# Fitting a nanobody to a greasy, acidic patch

Exposed hydrophobic side chains offer a binder something to bury, but nearby carboxylates are costly to take out of water unless they find new partners. This site on a putative acyl carrier protein from Gammaproteobacteria presented both, with phenylalanines and an isoleucine set among acidic residues. All structures and binding outcomes described here were computed, and none was measured.

Target sequence: MSDKSQLVELQKQVAEMLNKDAIDADTPLGELGVDSLNVVEVILICEQIYTDVSDPEALIFDEFTTLRDMDAQLLEASDNFA

Starting nanobody: QVQLVESGGGLVQPGGSLRLSCVASGFTISPYPMNWFRQAPGKEREFVAGVTGVKGTTYYADSVKGRFTVSRDDAKNTVYLQMNSLKPEDTGVYYCKRAGFYGGDGLWGQGTQVTVSS

Computed backbone of the complex, before any changes:
Amino acid sequence: MSDKSQLVELQKQVAEMLNKDAIDADTPLGELGVDSLNVVEVILICEQIYTDVSDPEALIFDEFTTLRDMDAQLLEASDNFA
Amino acid sequence: QVQLVESGGGLVQPGGSLRLSCVASGFTISPYPMNWFRQAPGKEREFVAGVTGVKGTTYYADSVKGRFTVSRDDAKNTVYLQMNSLKPEDTGVYYCKRAGFYGGDGLWGQGTQVTVSS
Repeated sequence: MSDKSQLVELQKQVAEMLNKDAIDADTPLGELGVDSLNVVEVILICEQIYTDVSDPEALIFDEFTTLRDMDAQLLEASDNFA
Repeated sequence: QVQLVESGGGLVQPGGSLRLSCVASGFTISPYPMNWFRQAPGKEREFVAGVTGVKGTTYYADSVKGRFTVSRDDAKNTVYLQMNSLKPEDTGVYYCKRAGFYGGDGLWGQGTQVTVSS
């Protein structure tokens, strides 16, 4: 399956969490309104979408990270054979 | 061990240019946004410029737009900051940063001093 479908679902669920109709995958999380208070919700969303990742809290992201960057990190963690 | 090492700082006259480099070791920069911050004496560290991990989209603080250019070369594991039309207000220690866990400290370099003085 193309990794585009997981990123699209991530965008959809994060937009819903933020009460927005849609969000861009390349806008930093801080500009979208994600902060240290609501980031836990983003982690829970990642757990639901990327089921092959055992510990999404080990991801390295902050207010300058985009959803596309997070998708790349999560997919790398899922394909941990390299 | 993971680290970031900045270089390229120095003393320049107003209107001059410098190019800073940030070399990463112990990890690859590829999926991570990489940012530059600076700190003048007695001031808080402030954001300068950044570049996103996958798309490489750049963004800048208003005070440096049009004068500074951030770039990345993932093959060399290096981030650059080209600083043109430098002003005394640009004086400070410039730090490279990789993201950490949200809301906390990321991975910071040791910094490189930039001094703009006539």

Numbering is sequential along each chain rather than following an antibody scheme, and residues belong to the nanobody unless marked as the target's. A script chose the replacements, making each variant from the template, the best design up to that point.

## The CDR3 tip

The first variant changed proline 33 to arginine in the CDR1 loop, with tyrosine 102 to tryptophan and glycine 103 to histidine in CDR3. Pro33 had rested on target Phe64 and Thr65, Tyr102 had nestled among target residues including Val39, Phe61 and Glu63, and Gly103 had no lasting contact. The combination was predicted to destabilize the complex greatly. No reliable pose emerged, perhaps because three larger side chains crowded the interface.

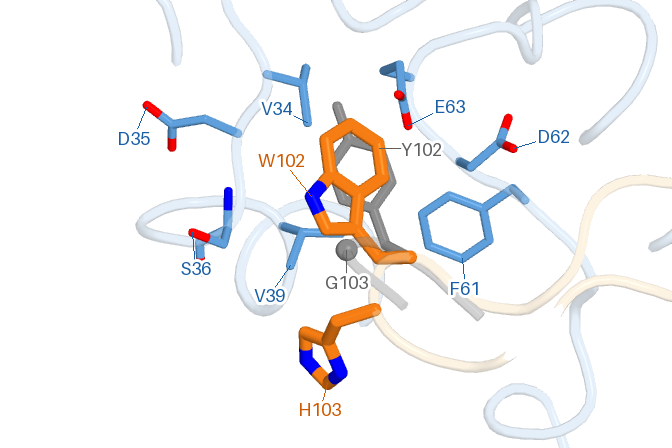
Tyrosine 102 to tryptophan and glycine 103 to histidine (old side chains gray, new orange), with target residues including Val39, Phe61 and Glu63 in blue. Here and below, any dashes link polar atoms that lie close in one sampled model; a bond that most other predictions lack is treated as absent in the text.

Next came phenylalanine 101 to proline, removing a ring that lay against target Ile43. This was predicted to stabilize the complex, and the variant became the template. Pro101 met target Ile60, Pro31 reached target Ala72, Pro33 reached target Asp69, and Tyr59 hydrogen-bonded to the backbone of target Asp26. Tyr102 gave up its hydrogen bonds to target Val34 and Phe61. Proline restricts the backbone, so a stiffer CDR3 may have seated the other loops better.

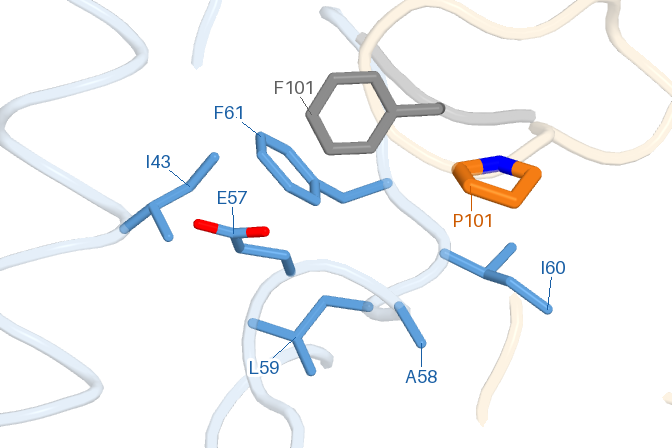
Phenylalanine 101 to proline, with target Ile43, Ile60 and Phe61.

## CDR1 and the target helix

Changing proline 31 to valine altered a residue that leaned on Ala72 and Gln73 in a target helix. Strong destabilization of the complex was predicted, and the nanobody could not be placed with confidence. Valine is similar in size, which suggests that proline's backbone constraint mattered more than its bulk.

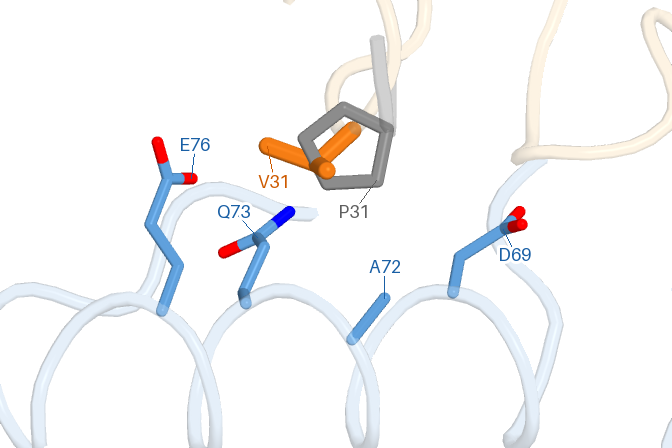
Proline 31 to valine, beside target Ala72 and Gln73.

Replacing proline 33 with alanine trimmed a side chain touching target Phe64, Thr65 and Asp69. The predicted stability of the complex was essentially unchanged, and the template kept proline. Ala33 retained only target Phe64, but the Pro31 backbone gained a hydrogen bond to target Gln73, possibly offsetting the lost packing.

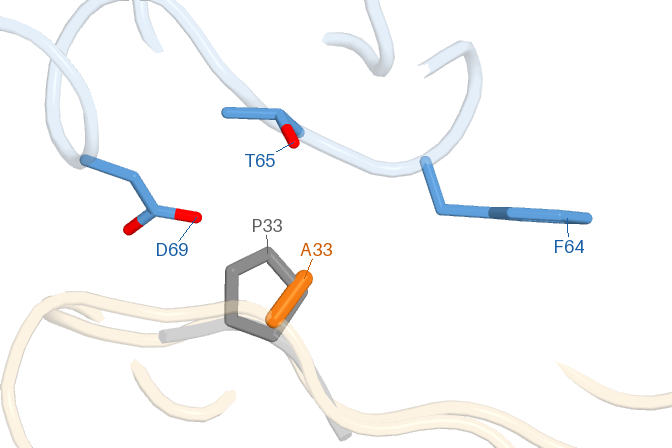
Proline 33 to alanine, with target Phe64, Thr65 and Asp69.

Threonine 28 to serine removed a methyl group from a CDR1 residue with no persistent target contact. The replacement was predicted to destabilize the complex. Serine made no steady contact either, so the contacts leave this result unexplained.

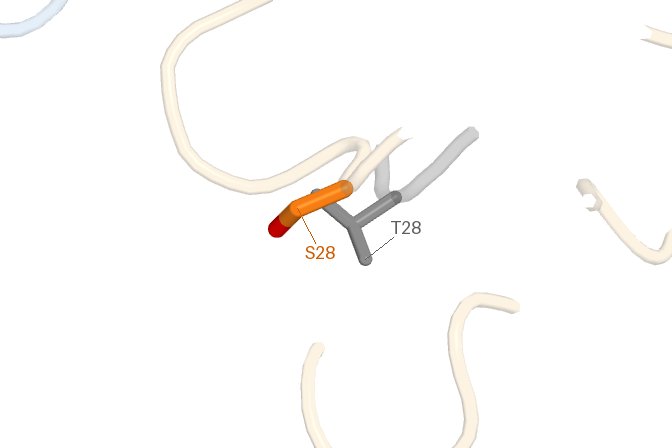
Threonine 28 to serine, with no target residue near enough to draw.

## The loops around target Phe61 and Asp69

One variant combined proline 33 to alanine, glycine 53 to aspartate and tyrosine 102 to arginine. Pro33 lay over target Phe64, the backbone of Gly53 in CDR2 hydrogen-bonded to target Asp69, and Tyr102 now touched target Val39, Ile43 and Phe61. Together the replacements were predicted to destabilize the complex severely, leaving no dependable pose. A carboxylate beside target Asp69 and a charge on a hydrophobic patch were both plausible liabilities.

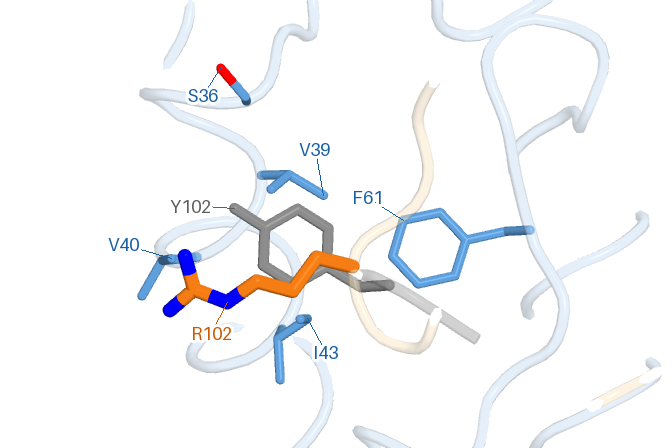
Tyrosine 102 to arginine, with target Val39, Ile43 and Phe61.

Another changed proline 33 to lysine, arginine 98 to lysine and tyrosine 102 to serine. Pro33 and Tyr102 had the contacts just described, while Arg98 in CDR3 lay against target Ile60. The prediction was a much less stable complex with no clear binding geometry. Losing the aromatic ring may have contributed, though its effect was not isolated.

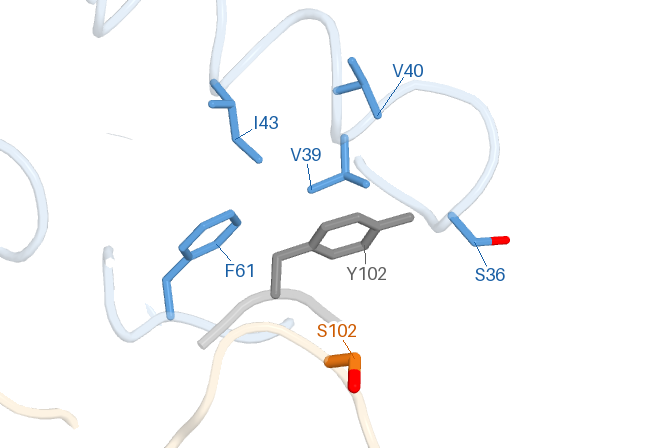
Tyrosine 102 to serine, overlaid on the template's pose near target Val39, Ile43 and Phe61.

Threonine 52 to proline, glycine 53 to proline and glycine 100 to leucine came together. Thr52 had touched target Thr66, and the two glycine backbones had hydrogen-bonded to target Asp69 and Phe61, respectively. This set was predicted to destabilize the complex sharply, and its placement was uncertain. Proline lacks an amide hydrogen, and two in succession could have distorted CDR2.

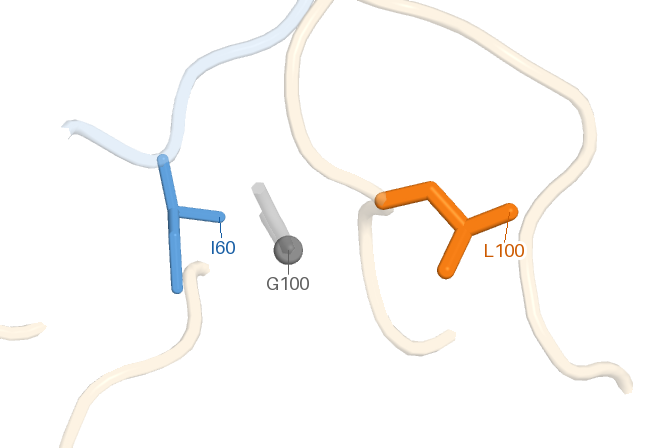
Glycine 100 to leucine, beside target Ile60.

Glycine 53 to serine, made alone, added a small side chain where the backbone met target Asp69. It was predicted to destabilize the complex greatly. Ser53 kept the backbone bond and even added a hydrogen bond to the same aspartate. However, Pro33 lost target Phe64, and Tyr102 exchanged target Ile43 for target Asp35. Making room for serine may have shifted the nanobody at the expense of hydrophobic packing.

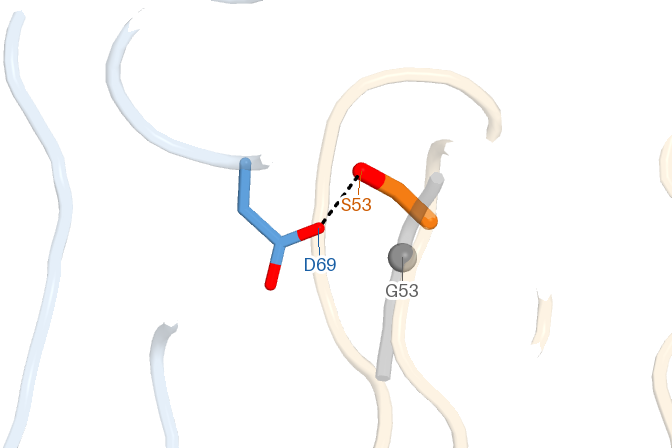
Glycine 53 to serine, beside target Asp69.

## Target Phe64 and the surrounding rim

Proline 33 to tyrosine was joined by lysine 55 to tyrosine and tyrosine 59 to isoleucine. Pro33 had covered target Phe64, Lys55 had touched target Asp26, and Tyr59 had bonded to that aspartate's backbone while resting on target Pro28. A large destabilization of the complex was predicted. Without a trustworthy pose, crowding at position 33 was only one possible cause.

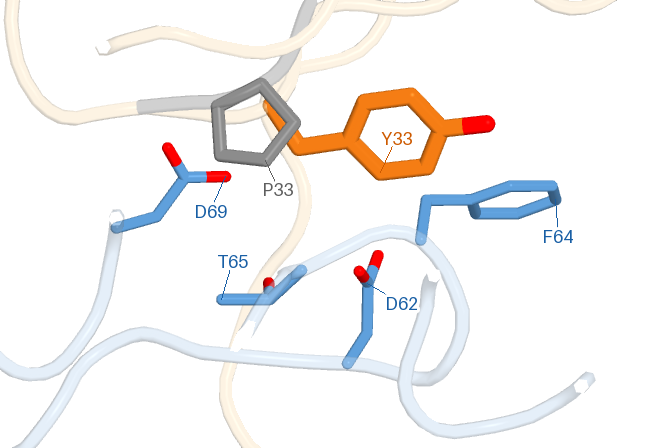
Proline 33 to tyrosine, overlaid on the template's pose near target Phe64, Thr65 and Asp69.

Proline 31 to alanine shortened the residue facing target Ala72 and Gln73. This was predicted to destabilize the complex. Ala31 made a backbone hydrogen bond to target Gln73 but lost the packing, and Tyr59 moved from target Asp26 and Pro28 to target Phe64. As with valine, the loop may have missed the shape imposed by proline.

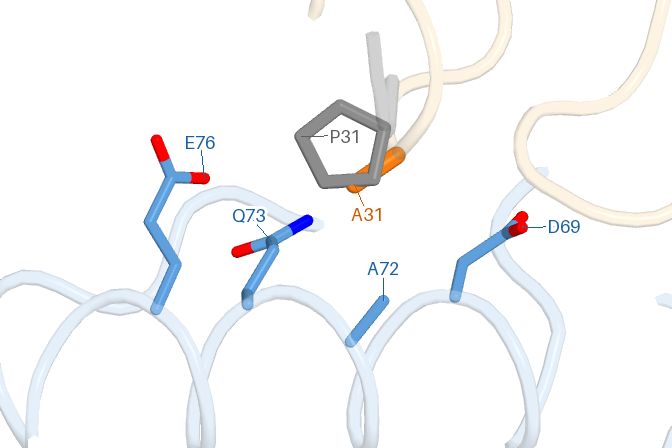
Proline 31 to alanine, beside target Ala72 and Gln73.

## CDR3 and the CDR2 flank

The next variant carried proline 33 to alanine, glycine 100 to serine and tyrosine 102 to phenylalanine. Pro33 had contacted target Phe64, while Gly100 and Tyr102 both engaged target Phe61. The trio was predicted to destabilize the complex heavily. Ala33 and Ser100 only grazed the target, and Phe102 sat against target Val40 and Ile43. Since Ala33 alone had been neutral, the CDR3 replacements were the likelier cause.

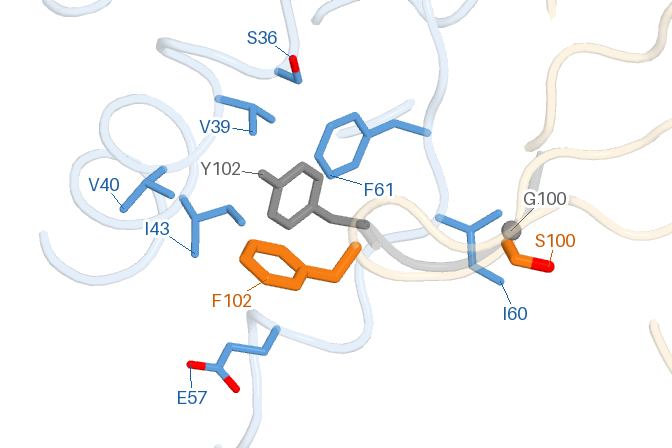
Tyrosine 102 to phenylalanine and glycine 100 to serine, with target Val40, Ile43, Ile60 and Phe61.

Glycine 103 to serine changed a CDR3 position with no regular target partner. The replacement was predicted to stabilize the complex and entered the template. Ser103 itself made no steady contact, but the Gly100 backbone bonded to target Asp62, and Tyr102 bonded to the backbone of target Val34 and touched target Asp35. Ala99 lost its contacts with target Ile60, Phe61 and Asp62. Serine probably acted indirectly, by favoring a different loop shape.

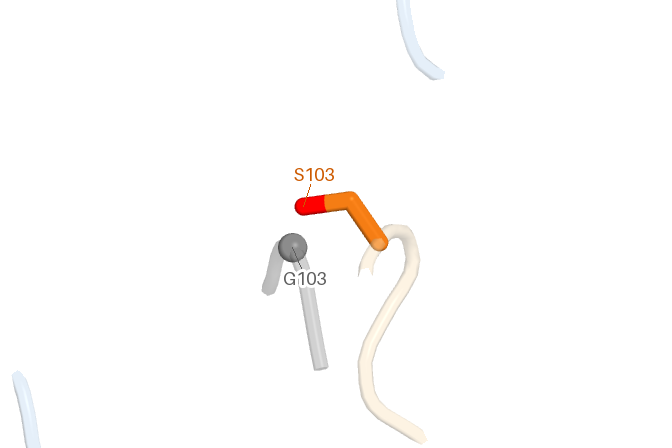
Glycine 103 to serine, with no target residue near enough to draw.

Valine 54 to glutamine, tyrosine 59 to methionine and arginine 98 to phenylalanine followed. Val54 had pressed against target Arg68 and bonded through its backbone to target Asp69. In this template, Tyr59 had no consistent contact and Arg98 merely brushed target Ile60. The variant was predicted to destabilize the complex strongly, with no convincing pose. Disturbing the Val54 contacts was a possible, unproven reason.

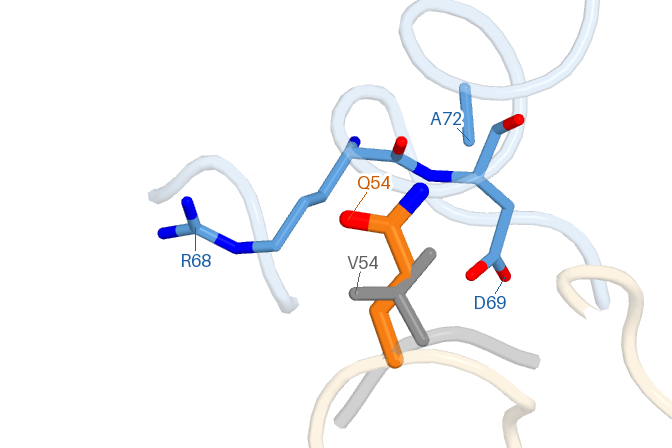
Valine 54 to glutamine, overlaid on the template's pose near target Arg68, Asp69 and Ala72.

Threonine 28 to serine was then combined with lysine 55 to alanine and, in CDR3, aspartate 105 to asparagine. Only Lys55 had a steady partner, target Asp26. These replacements were predicted to stabilize the complex, and all were carried forward. Ala55 still touched target Asp26, while framework Phe37 lost target Phe64. Lys55 had started out near target Arg68, and Asp105 shared the acidic target's charge, so reduced repulsion may have helped. No single replacement can take the credit, and Ser28 alone had been unfavorable in an earlier template.

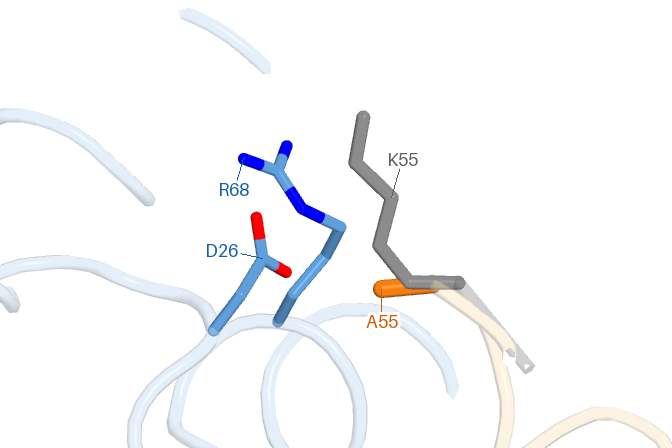
Lysine 55 to alanine, with target Asp26 and Arg68.

Tyrosine 102 to lysine replaced a residue that contacted target Asp35, Ser36, Val39, Phe61, Asp62 and Glu63 and shared a backbone hydrogen bond with target Phe61. Destabilization of the complex was predicted, so tyrosine stayed. Lys102 made only a salt bridge to target Glu63, apparently too little to repay the loss of broad packing.

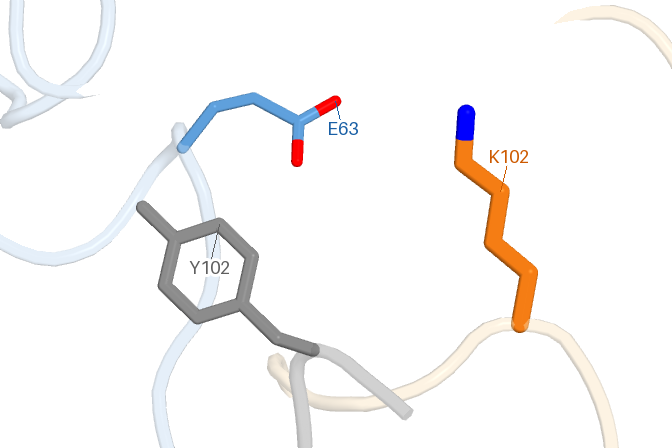
Tyrosine 102 to lysine beside target Glu63, with the template overlaid on the variant's pose.

## The whole interface

The best design carried Ser28, Ala55, Pro101, Ser103 and Asn105. It was predicted to form a far more stable complex than the starting nanobody, with a confidently modelled interface.

Final nanobody: QVQLVESGGGLVQPGGSLRLSCVASGFSISPYPMNWFRQAPGKEREFVAGVTGVAGTTYYADSVKGRFTVSRDDAKNTVYLQMNSLKPEDTGVYYCKRAGPYSGNGLWGQGTQVTVSS

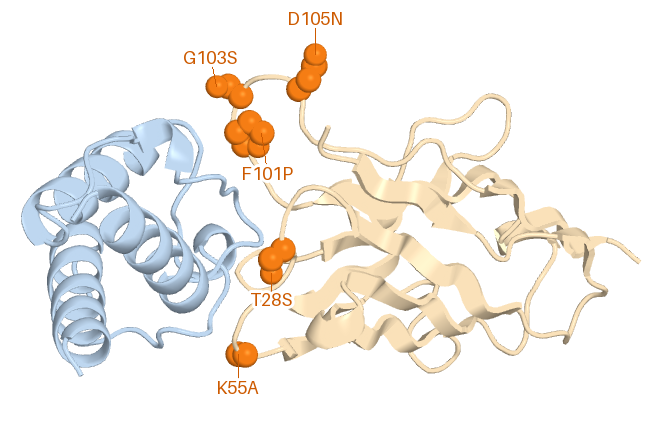
The final complex, with the target pale blue, the nanobody pale orange and side chains that differ from the start as orange spheres.

The predictions favored tyrosine at position 102, spread across the target surface around Val39 and Phe61, and proline at 31 against the target helix. Target Phe64 was covered by Asn35, Phe47, Tyr59 and a compact residue at 33, where proline and alanine served about equally. The target's carboxylates found partners in backbone hydrogen bonds: Gly53 and Val54 for target Asp69, and Gly100 for target Asp62.

Around these anchors, the predictions favored Pro101 and Ser103, probably for loop shape, and a set of replacements that left positions 55 and 105 uncharged. They argued against adding a side chain at 53, replacing Pro31, or trading the packing of Tyr102 for a salt bridge. Bulky residues at 33 and replacements of Gly100 also looked unfavorable, although these were tried only in combination.